Designing a minibinder against a jockey-like RNA-directed DNA polymerase

The target was the RNA-directed DNA polymerase from mobile element jockey-like of Brachionus plicatilis, possibly a single domain of it.

Target sequence: MLAMSLANQSEIPRWIFKNSVKLNLKKLDKPVSHKTLFSALDIALNQDENDAITSIYNFWSNKVWIIKFNSAFNSQDIYNRKININGTNINLEDANKLPDLRRYCTFRFHFLPSNFKCELLKNFFDAFRIDGLRIEDISEENYKDRPLKNGVKRVKISYPKQTENIIKNLSRPANIFGLRCVVSIVGQKP

Starting binder: SKAEERRKKHLIDQIQWLQMFLIAMAEEIKEMIRSGASSGEIEKGVREYLEIAGDMRDIIEQLLQ

This is the structural model for those sequences.
């Protein structure tokens, strides 16, 4: 657990996809056949680049392709080059780029007046200036067994995995626009 | 709700990406063993595999909440 410093674990090991680019076709409606991919590569890459390809792997029924090159060519030279697949331009990316991991949690705000404008709860989060934090939903909590508001405001957020320690320390007594409240996180022990 | 649907879709997408890396890592670890790589190199590869698997476990736990 403590060895899980998220900042130190942000990079995928480079040994996995050596000298490779990836082509993410998930936004396309249908998987792309290897013949369509090869034709698109013939157009987008020159002869020397195409001749340097040593293997092409696919994942998830041809939704993601990994293209590996021999030492005659450095795959970094074609990062962000566009490949046209069925009329759509797709960028070649570093094969080892891990997607940004995000975490989700729900904050509960206690003791605010019933007429407090819930949209202003974003100001609590803005004060901490946490890069990449997003407000996903703001709602009012009901009693367990009735559709009646119990006075608690709920804010669902997402945030980069790397900021989790900061986020989890935000449960505290707080002052919002001069109003005292208590901030807690769903599932967090006191 | 619409926010909850976006959350689930995003968490599932992250699981899929991590799964791709875990598959590739397992194949490279098998090749290290076959080719006689040092125990230190293999241990490092396994440790990195387990870190990614832990990230995937954490995302699955959030999805099940």
């Amino acid at each position: 657990m403590l060895a899980m410093s998220l900042a130190n674990q942000s990079e995928i090991p480079r040994w996995i996809f050596k000298n490779s680019v990836k082509l993410n076709l998930k936004k396309l409606d249908k998987p792309v056949s290897h013949k369509t991919l090869f034709s698109a590569l013939d157009i987008a890459l020159n002869q020397d680049e195409n001749d340097a390809i040593t293997s092409i792997y696919n994942f998830w029924s041809n939704k993601v392709w990994i293209i590996k090159f021999n030492s005659a060519f450095n795959s970094q030279d074609i990062y962000n080059r566009k490949i046209n697949i069925n009329g759509t331009n797709i960028n070649l990316e570093d094969a080892n780029k891990l997607p940004d991991l995000r975490r989700y949690c729900t904050f509960r705000f206690h003791f605010l007046p019933s007429n407090f404008k819930c949209e202003l709860l974003k100001n609590f989060f803005d004060a901490f200036r946490i890069d990449g934090l997003r407000i996903e939903d703001i709602s009012e909590e009901n009693y367990k067994d009735r559709p009646l508001k119990n006075g608690v405001k709920r804010v669902k957020i997402s945030y980069p995995k790397q900021t989790e320690n900061i986020i989890k320390n935000l449960s505290r007594p707080a002052n919002i626009f001069g109003l005292r409240c208590v901030v807690s996180i769903v599932g967090q022990k006191p | 709700s619409k926010a909850e649907e976006r959350r689930k879709k995003h968490l599932i997408d992250q699981i899929q990406w991590l799964q791709m890396f875990l598959i590739a890592m397992a194949e490279e670890i098998k090749e290290m063993i076959r080719s006689g790589a040092s125990s230190g190199e293999i241990e490092k590869g396994v440790r990195e595999y387990l870190e990614i698997a832990g990230d995937m476990r954490d995302i699955i736990e959030q999805l099940l909440q």

All structures and changes in binding were predicted by computation, and none was confirmed by measurement.

The first candidate was R7Y + F21T, both in the binder's first helix. Arg7 had rested on the target's Tyr104, and Phe21 on its Phe17, Asn96 and Leu98. The predicted call was reduced binding, so the starting design stayed. No reliable pose emerged. Threonine may have been too small to replace a ring on that largely hydrophobic patch, although either edit could have been responsible.

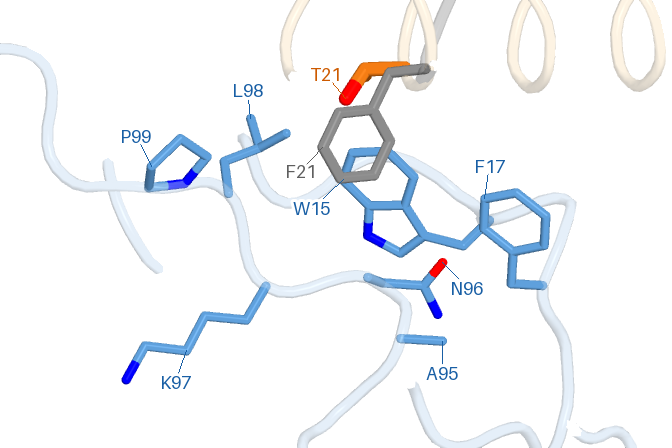
F21T, with the old side chain in gray, the new one in orange and target residues, including Phe17, Asn96 and Leu98, in blue. Here and below, any dashes link polar atoms that lie close in one sampled model; the discussion ignores those that don't recur across predictions.

Next came R6L + F21I. Arg6, in the first helix, had only grazed the target's Glu136, while Phe21 sat on the patch just described. Together the edits decreased predicted affinity and were dropped. Again the binder could not be placed with confidence. Isoleucine kept position 21 hydrophobic, so shape and reach may have mattered too, but losing a positive charge near Glu136 was another possible cause.

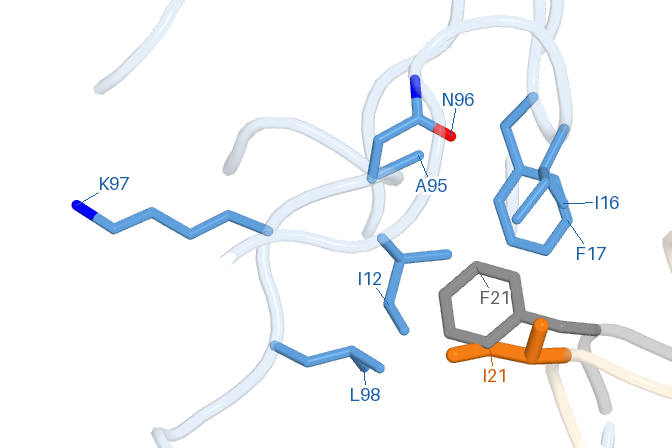
F21I beside the target's Phe17, Asn96 and Leu98.

The following candidate, F21Y + G45R, paired the same phenylalanine with a second-helix glycine that had scarcely reached the target's Trp15. Predicted affinity turned out higher, and this became the best design so far. Tyr21 packed against the target's Ile12, Phe17 and Leu98, and hydrogen-bonded to its Lys22 and the backbone of Ala95. Arg45 lay against Trp15. Tyrosine plausibly suited the site by keeping the ring while offering a hydroxyl to its polar rim, though the two edits shared the credit.

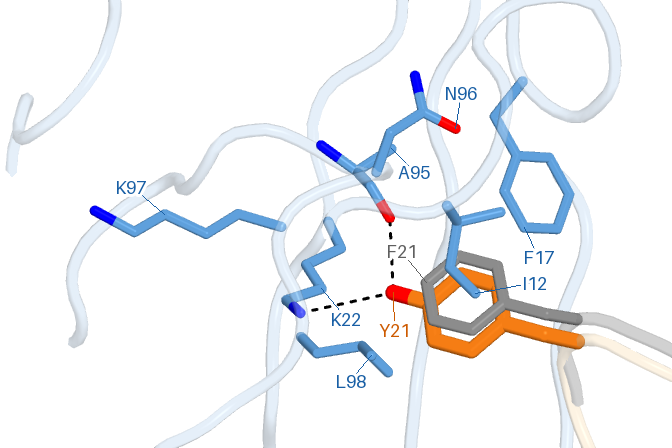
F21Y among the target's Ile12, Phe17, Lys22, Ala95 and Leu98.

H10D replaced a first-helix histidine that had packed on the target's Arg102 and hydrogen-bonded to its Tyr104. After H10D, the binder was expected to bind tighter, and the edit was kept. Asp10 retained the hydrogen bond and also packed on Tyr104. Elsewhere, the binder's Arg6 bonded to the backbone of the target's Glu136, while its Asp55 lost a salt bridge to Arg103 and its Gln62 lost packing on Tyr104. A short, acidic hydrogen-bond acceptor may have suited this arginine-rich stretch of the target.

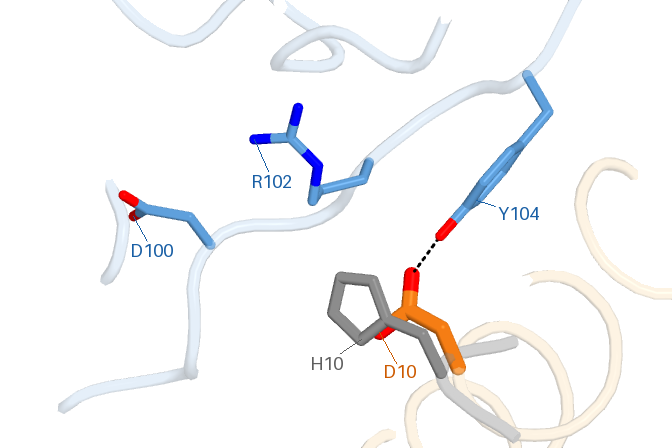
H10D near the target's Asp100, Arg102 and Tyr104.

In Q14I + E51A, the first edit removed a glutamine that had lain on the target's Leu101 and hydrogen-bonded to the backbone of Arg102. Glu51, in the second helix, had only brushed the target's Leu6. This form was predicted to grip the target far less tightly and was discarded. It gave no dependable pose. The likelier cause was Q14I, because an isoleucine side chain cannot hydrogen-bond to a backbone, but that edit was not tested alone.

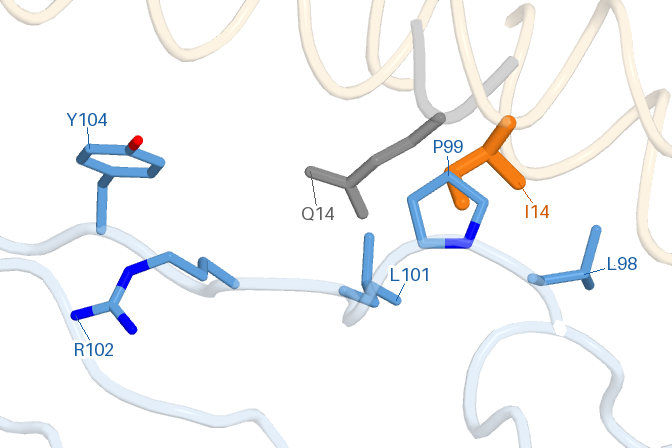
Q14I beside the target's Leu101 and Arg102.

A24N + D55M also changed both helices. Ala24 had touched the target's Phe17, and Asp55 had packed on its Leu101 and formed a salt bridge with Lys161. The prediction was reduced binding, and neither edit was kept. Asn24 and Met55 preserved the packing, but the salt bridge was gone. That loss, or the cost of placing a polar amide against an aromatic ring, could have explained the result.

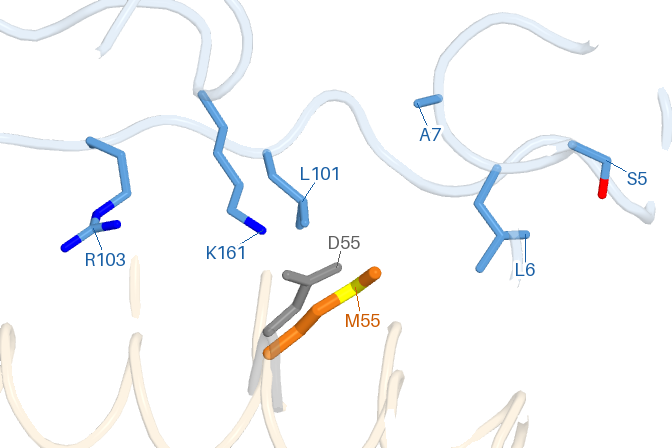
D55M with the target's Leu101, Arg103 and Lys161.

R7L altered only the arginine resting on the target's Tyr104. The edit decreased predicted affinity and was set aside. Leu7 touched the target's Tyr104, Glu136 and Lys156, while the binder's Ala3 left Asp137. Touching more residues was evidently not enough. Since the tyrosine variant had also fared poorly, arginine's charge and flexibility may have suited this polar surface better.

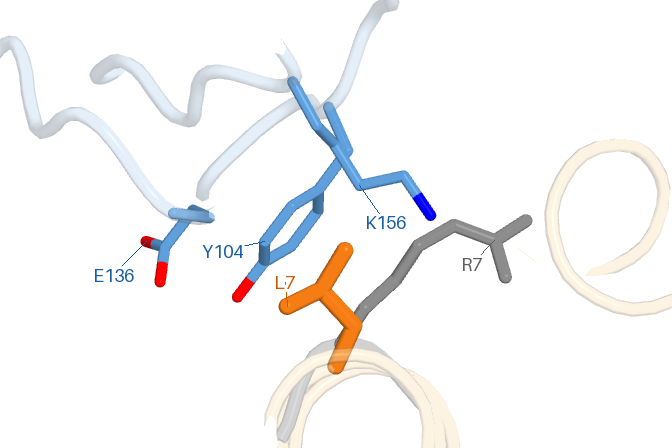
R7L near the target's Tyr104, Glu136 and Lys156.

I59E replaced a second-helix isoleucine that had been in marginal contact with the target's Leu101. Computed affinity came out lower, so isoleucine stayed. Glu59 made a salt bridge with the target's Arg103, and the binder's Asp10 made one with Arg134, but Ala3 and Arg6 lost their contacts with the target's Asp137 and Glu136. Adding an acid near the binder's own Asp55 and Asp58 may have cost more than the new pairs returned.

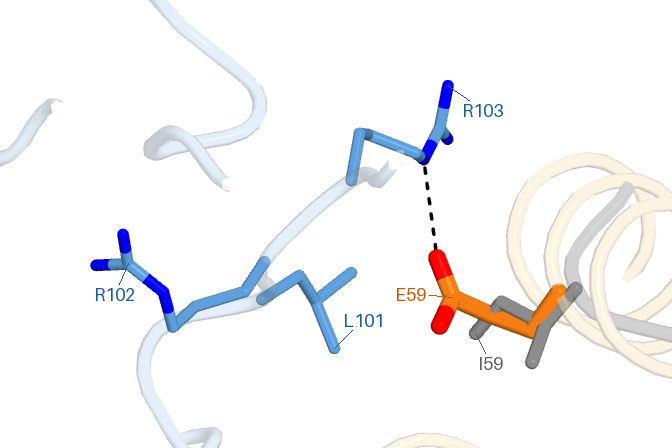
I59E beside the target's Leu101, Arg102 and Arg103.

Y21R + I59V changed that peripheral isoleucine along with the tyrosine lodged among the target's Ile12, Phe17, Lys22, Ala95 and Leu98. After these edits, the binder was modelled as binding more loosely, and both were dropped. The pose shifted, and several contacts along the first helix were lost. Arg21 reached the target's Asn96 and Leu98 but no longer its Ile12, Phe17 or Lys22, while Val59 just skimmed Arg103. Like the threonine and isoleucine variants, this suggested that position 21 needed an aromatic ring.

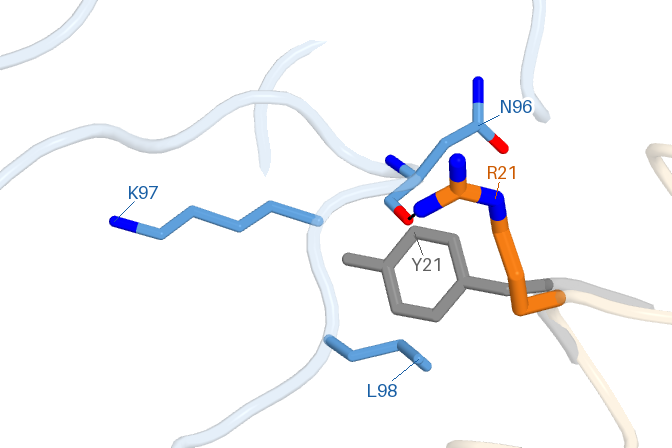
Y21R with the target's Asn96, Lys97 and Leu98, the old binder superimposed on the new pose.

The next candidate was L18I + Q62H. Leu18, in the first helix, had packed on the target's Leu98 and Leu101. Gln62, near the end of the second, had lain on its Arg103 and bonded to the backbone of Tyr104. This form had a weaker predicted grip and was not retained. His62 kept those contacts and added packing on Tyr104, but Ile18 lost Leu98, and the binder's Ala3 lost Asp137. Isoleucine's earlier branch point may have fitted the leucine patch less well, though the pair left the cause open.

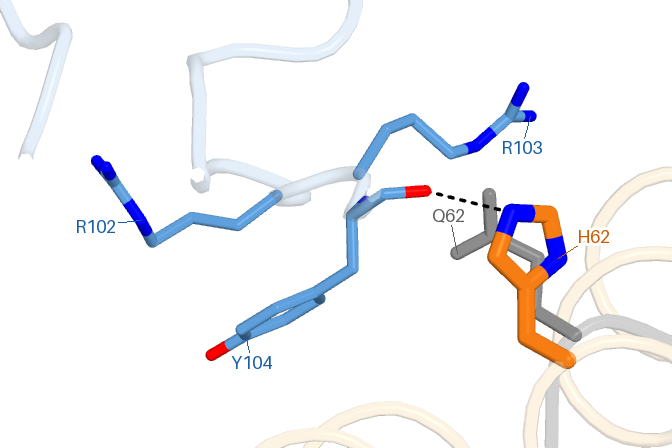
Q62H next to the target's Arg102, Arg103 and Tyr104.

W17E replaced a first-helix tryptophan that had spread across the target's Lys22, Asn24, Lys26, Val64 and Pro99. The call was enhanced binding in the prediction, making this the best design so far. Glu17 formed a salt bridge with Lys22 and still touched Pro99. The binder's Leu18 gained packing on Pro99 and its Met20 on the target's Phe17. Against that, bonds to the target's Lys26 and Glu136 were lost, and the binder's Lys9 came near the like-charged Lys63. A surface lined with lysines apparently favored a complementary charge over a bulky ring.

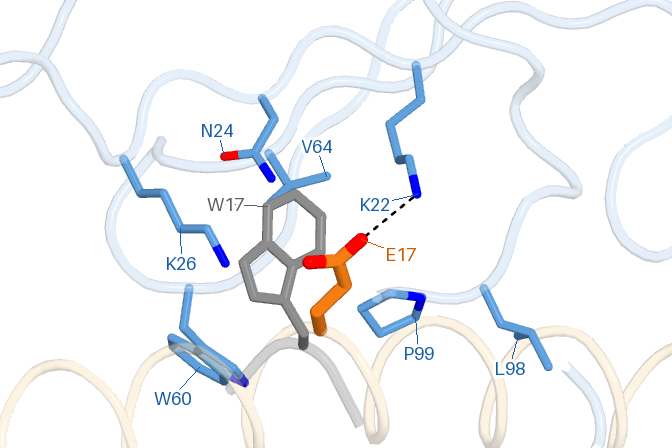
W17E facing the target's Lys22, Asn24, Lys26, Val64 and Pro99.

D10E + E17Q changed the aspartate bonded to the target's Tyr104 and the glutamate paired with its Lys22. The edits lowered predicted affinity and were dropped. Glu10 still packed on Tyr104 but traded its hydrogen bond for a salt bridge to the target's Lys26, which the binder's Asp13 also reached. Gln17 kept only Pro99. These new pairs, and relief of the repulsion at the binder's Lys9, seemingly did not make up for the lost bonds.

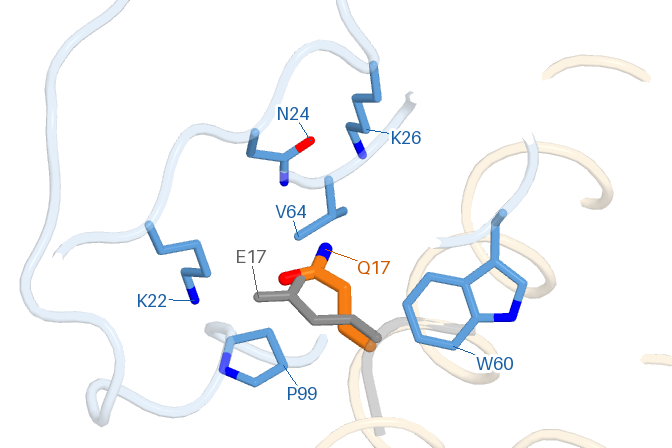
E17Q near the target's Lys22, Lys26 and Pro99.

E17N + I52L changed the same glutamate and a second-helix isoleucine that had packed on the target's Leu98. Affinity was computed to be lower, and the best design so far stood. Asn17 touched Pro99 without the salt bridge, Leu52 hardly reached Leu98, and the binder's Leu18 lost Pro99. Both neutral amides at position 17 had now accompanied a decline, which pointed to the charge, although each came with a second edit.

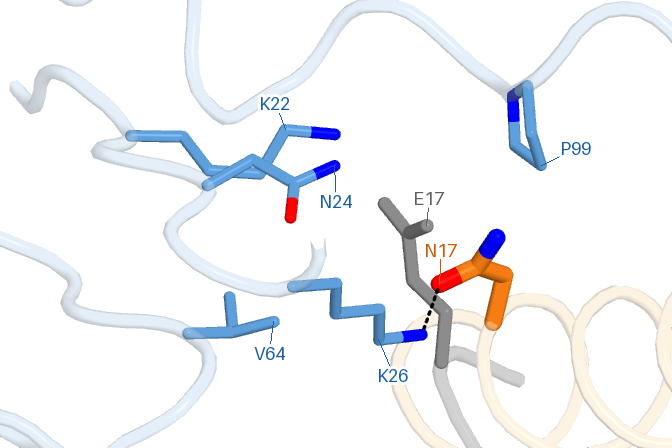
E17N beside the target's Lys22, Asn24 and Pro99.

E51R reversed the charge of a second-helix residue that had no lasting contact with the target. After E51R, the binder was expected to bind about as before, and the edit was not adopted. Arg51 found no steady partner either. This tolerance strengthened the suspicion that Q14I had caused the large drop in Q14I + E51A.

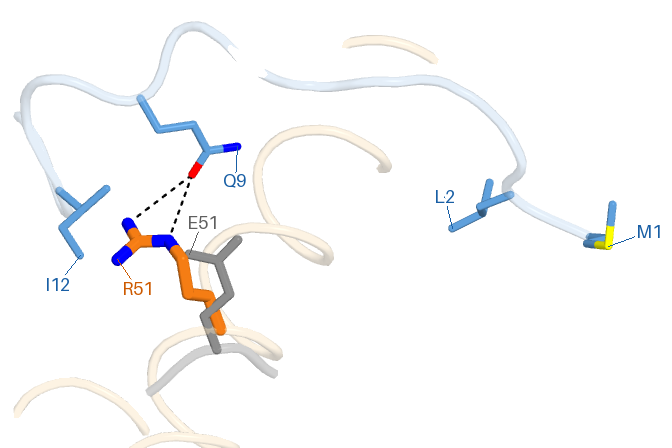
E51R with the target's Met1, Leu2, Gln9 and Ile12.

In E28S + I59T, first-helix Glu28 had only grazed the target's Trp15, and Ile59 its Leu101 and Arg103. This form was predicted to grip more tightly, and both edits were kept. Ser28 made no steady contact, whereas Thr59 hydrogen-bonded to Arg103. The binder's Gln14 also bonded to Arg103, Arg6 regained the Glu136 backbone and Met32 packed on the target's Ile12, while Asp58 lost its salt bridge to Arg103. A small, neutral hydroxyl may have served position 59 better than glutamate or valine had, but neither edit was isolated.

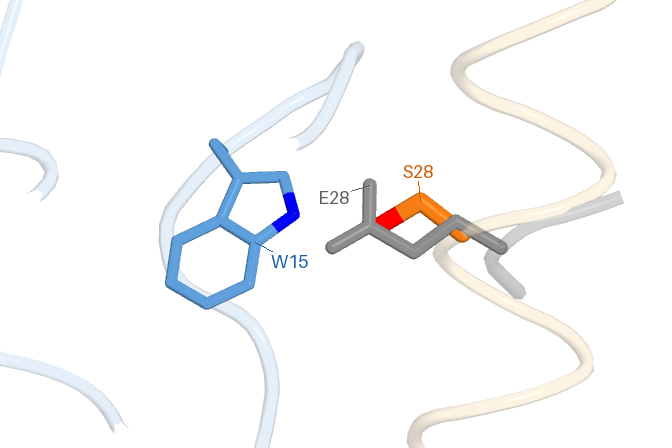
E28S beside the target's Trp15.

That candidate was the best overall. It carried H10D + W17E + F21Y + E28S + G45R + I59T, had a confidently modelled interface and was predicted to bind far better than the starting design.

Final binder: SKAEERRKKDLIDQIQELQMYLIAMAESIKEMIRSGASSGEIEKRVREYLEIAGDMRDTIEQLLQ

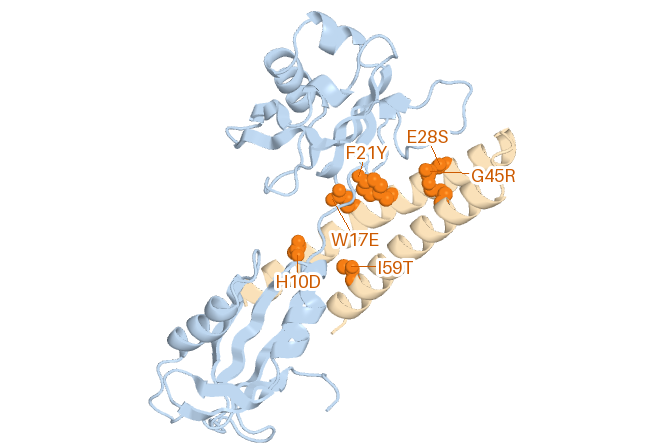
The final complex, with the target in pale blue, the binder in pale orange and side chains that differ from the start as orange spheres.

For this target, the predictions favored a first helix that combined hydrophobic packing with well-placed polar groups. They favored tyrosine at binder position 21, covering the target's Phe17 and Leu98 and bonding to Lys22 and nearby backbone, with Met20, Leu18 and Ile52 packing around it. Single edits supported glutamate at 17 for the target's Lys22, and aspartate at 10 and arginine at 7 beside its Tyr104. Paired edits suggested keeping Gln14 for the Arg102 backbone and Asp55 for Lys161, and placing threonine at 59 for Arg103. Position 51 appeared tolerant.

The predictions argued against leucine at 7 and glutamate at 59 and, less directly, against non-aromatic residues at 21, neutral amides at 17 and isoleucine at 14 or 18. Extra contacts or salt bridges did not by themselves ensure better predicted binding.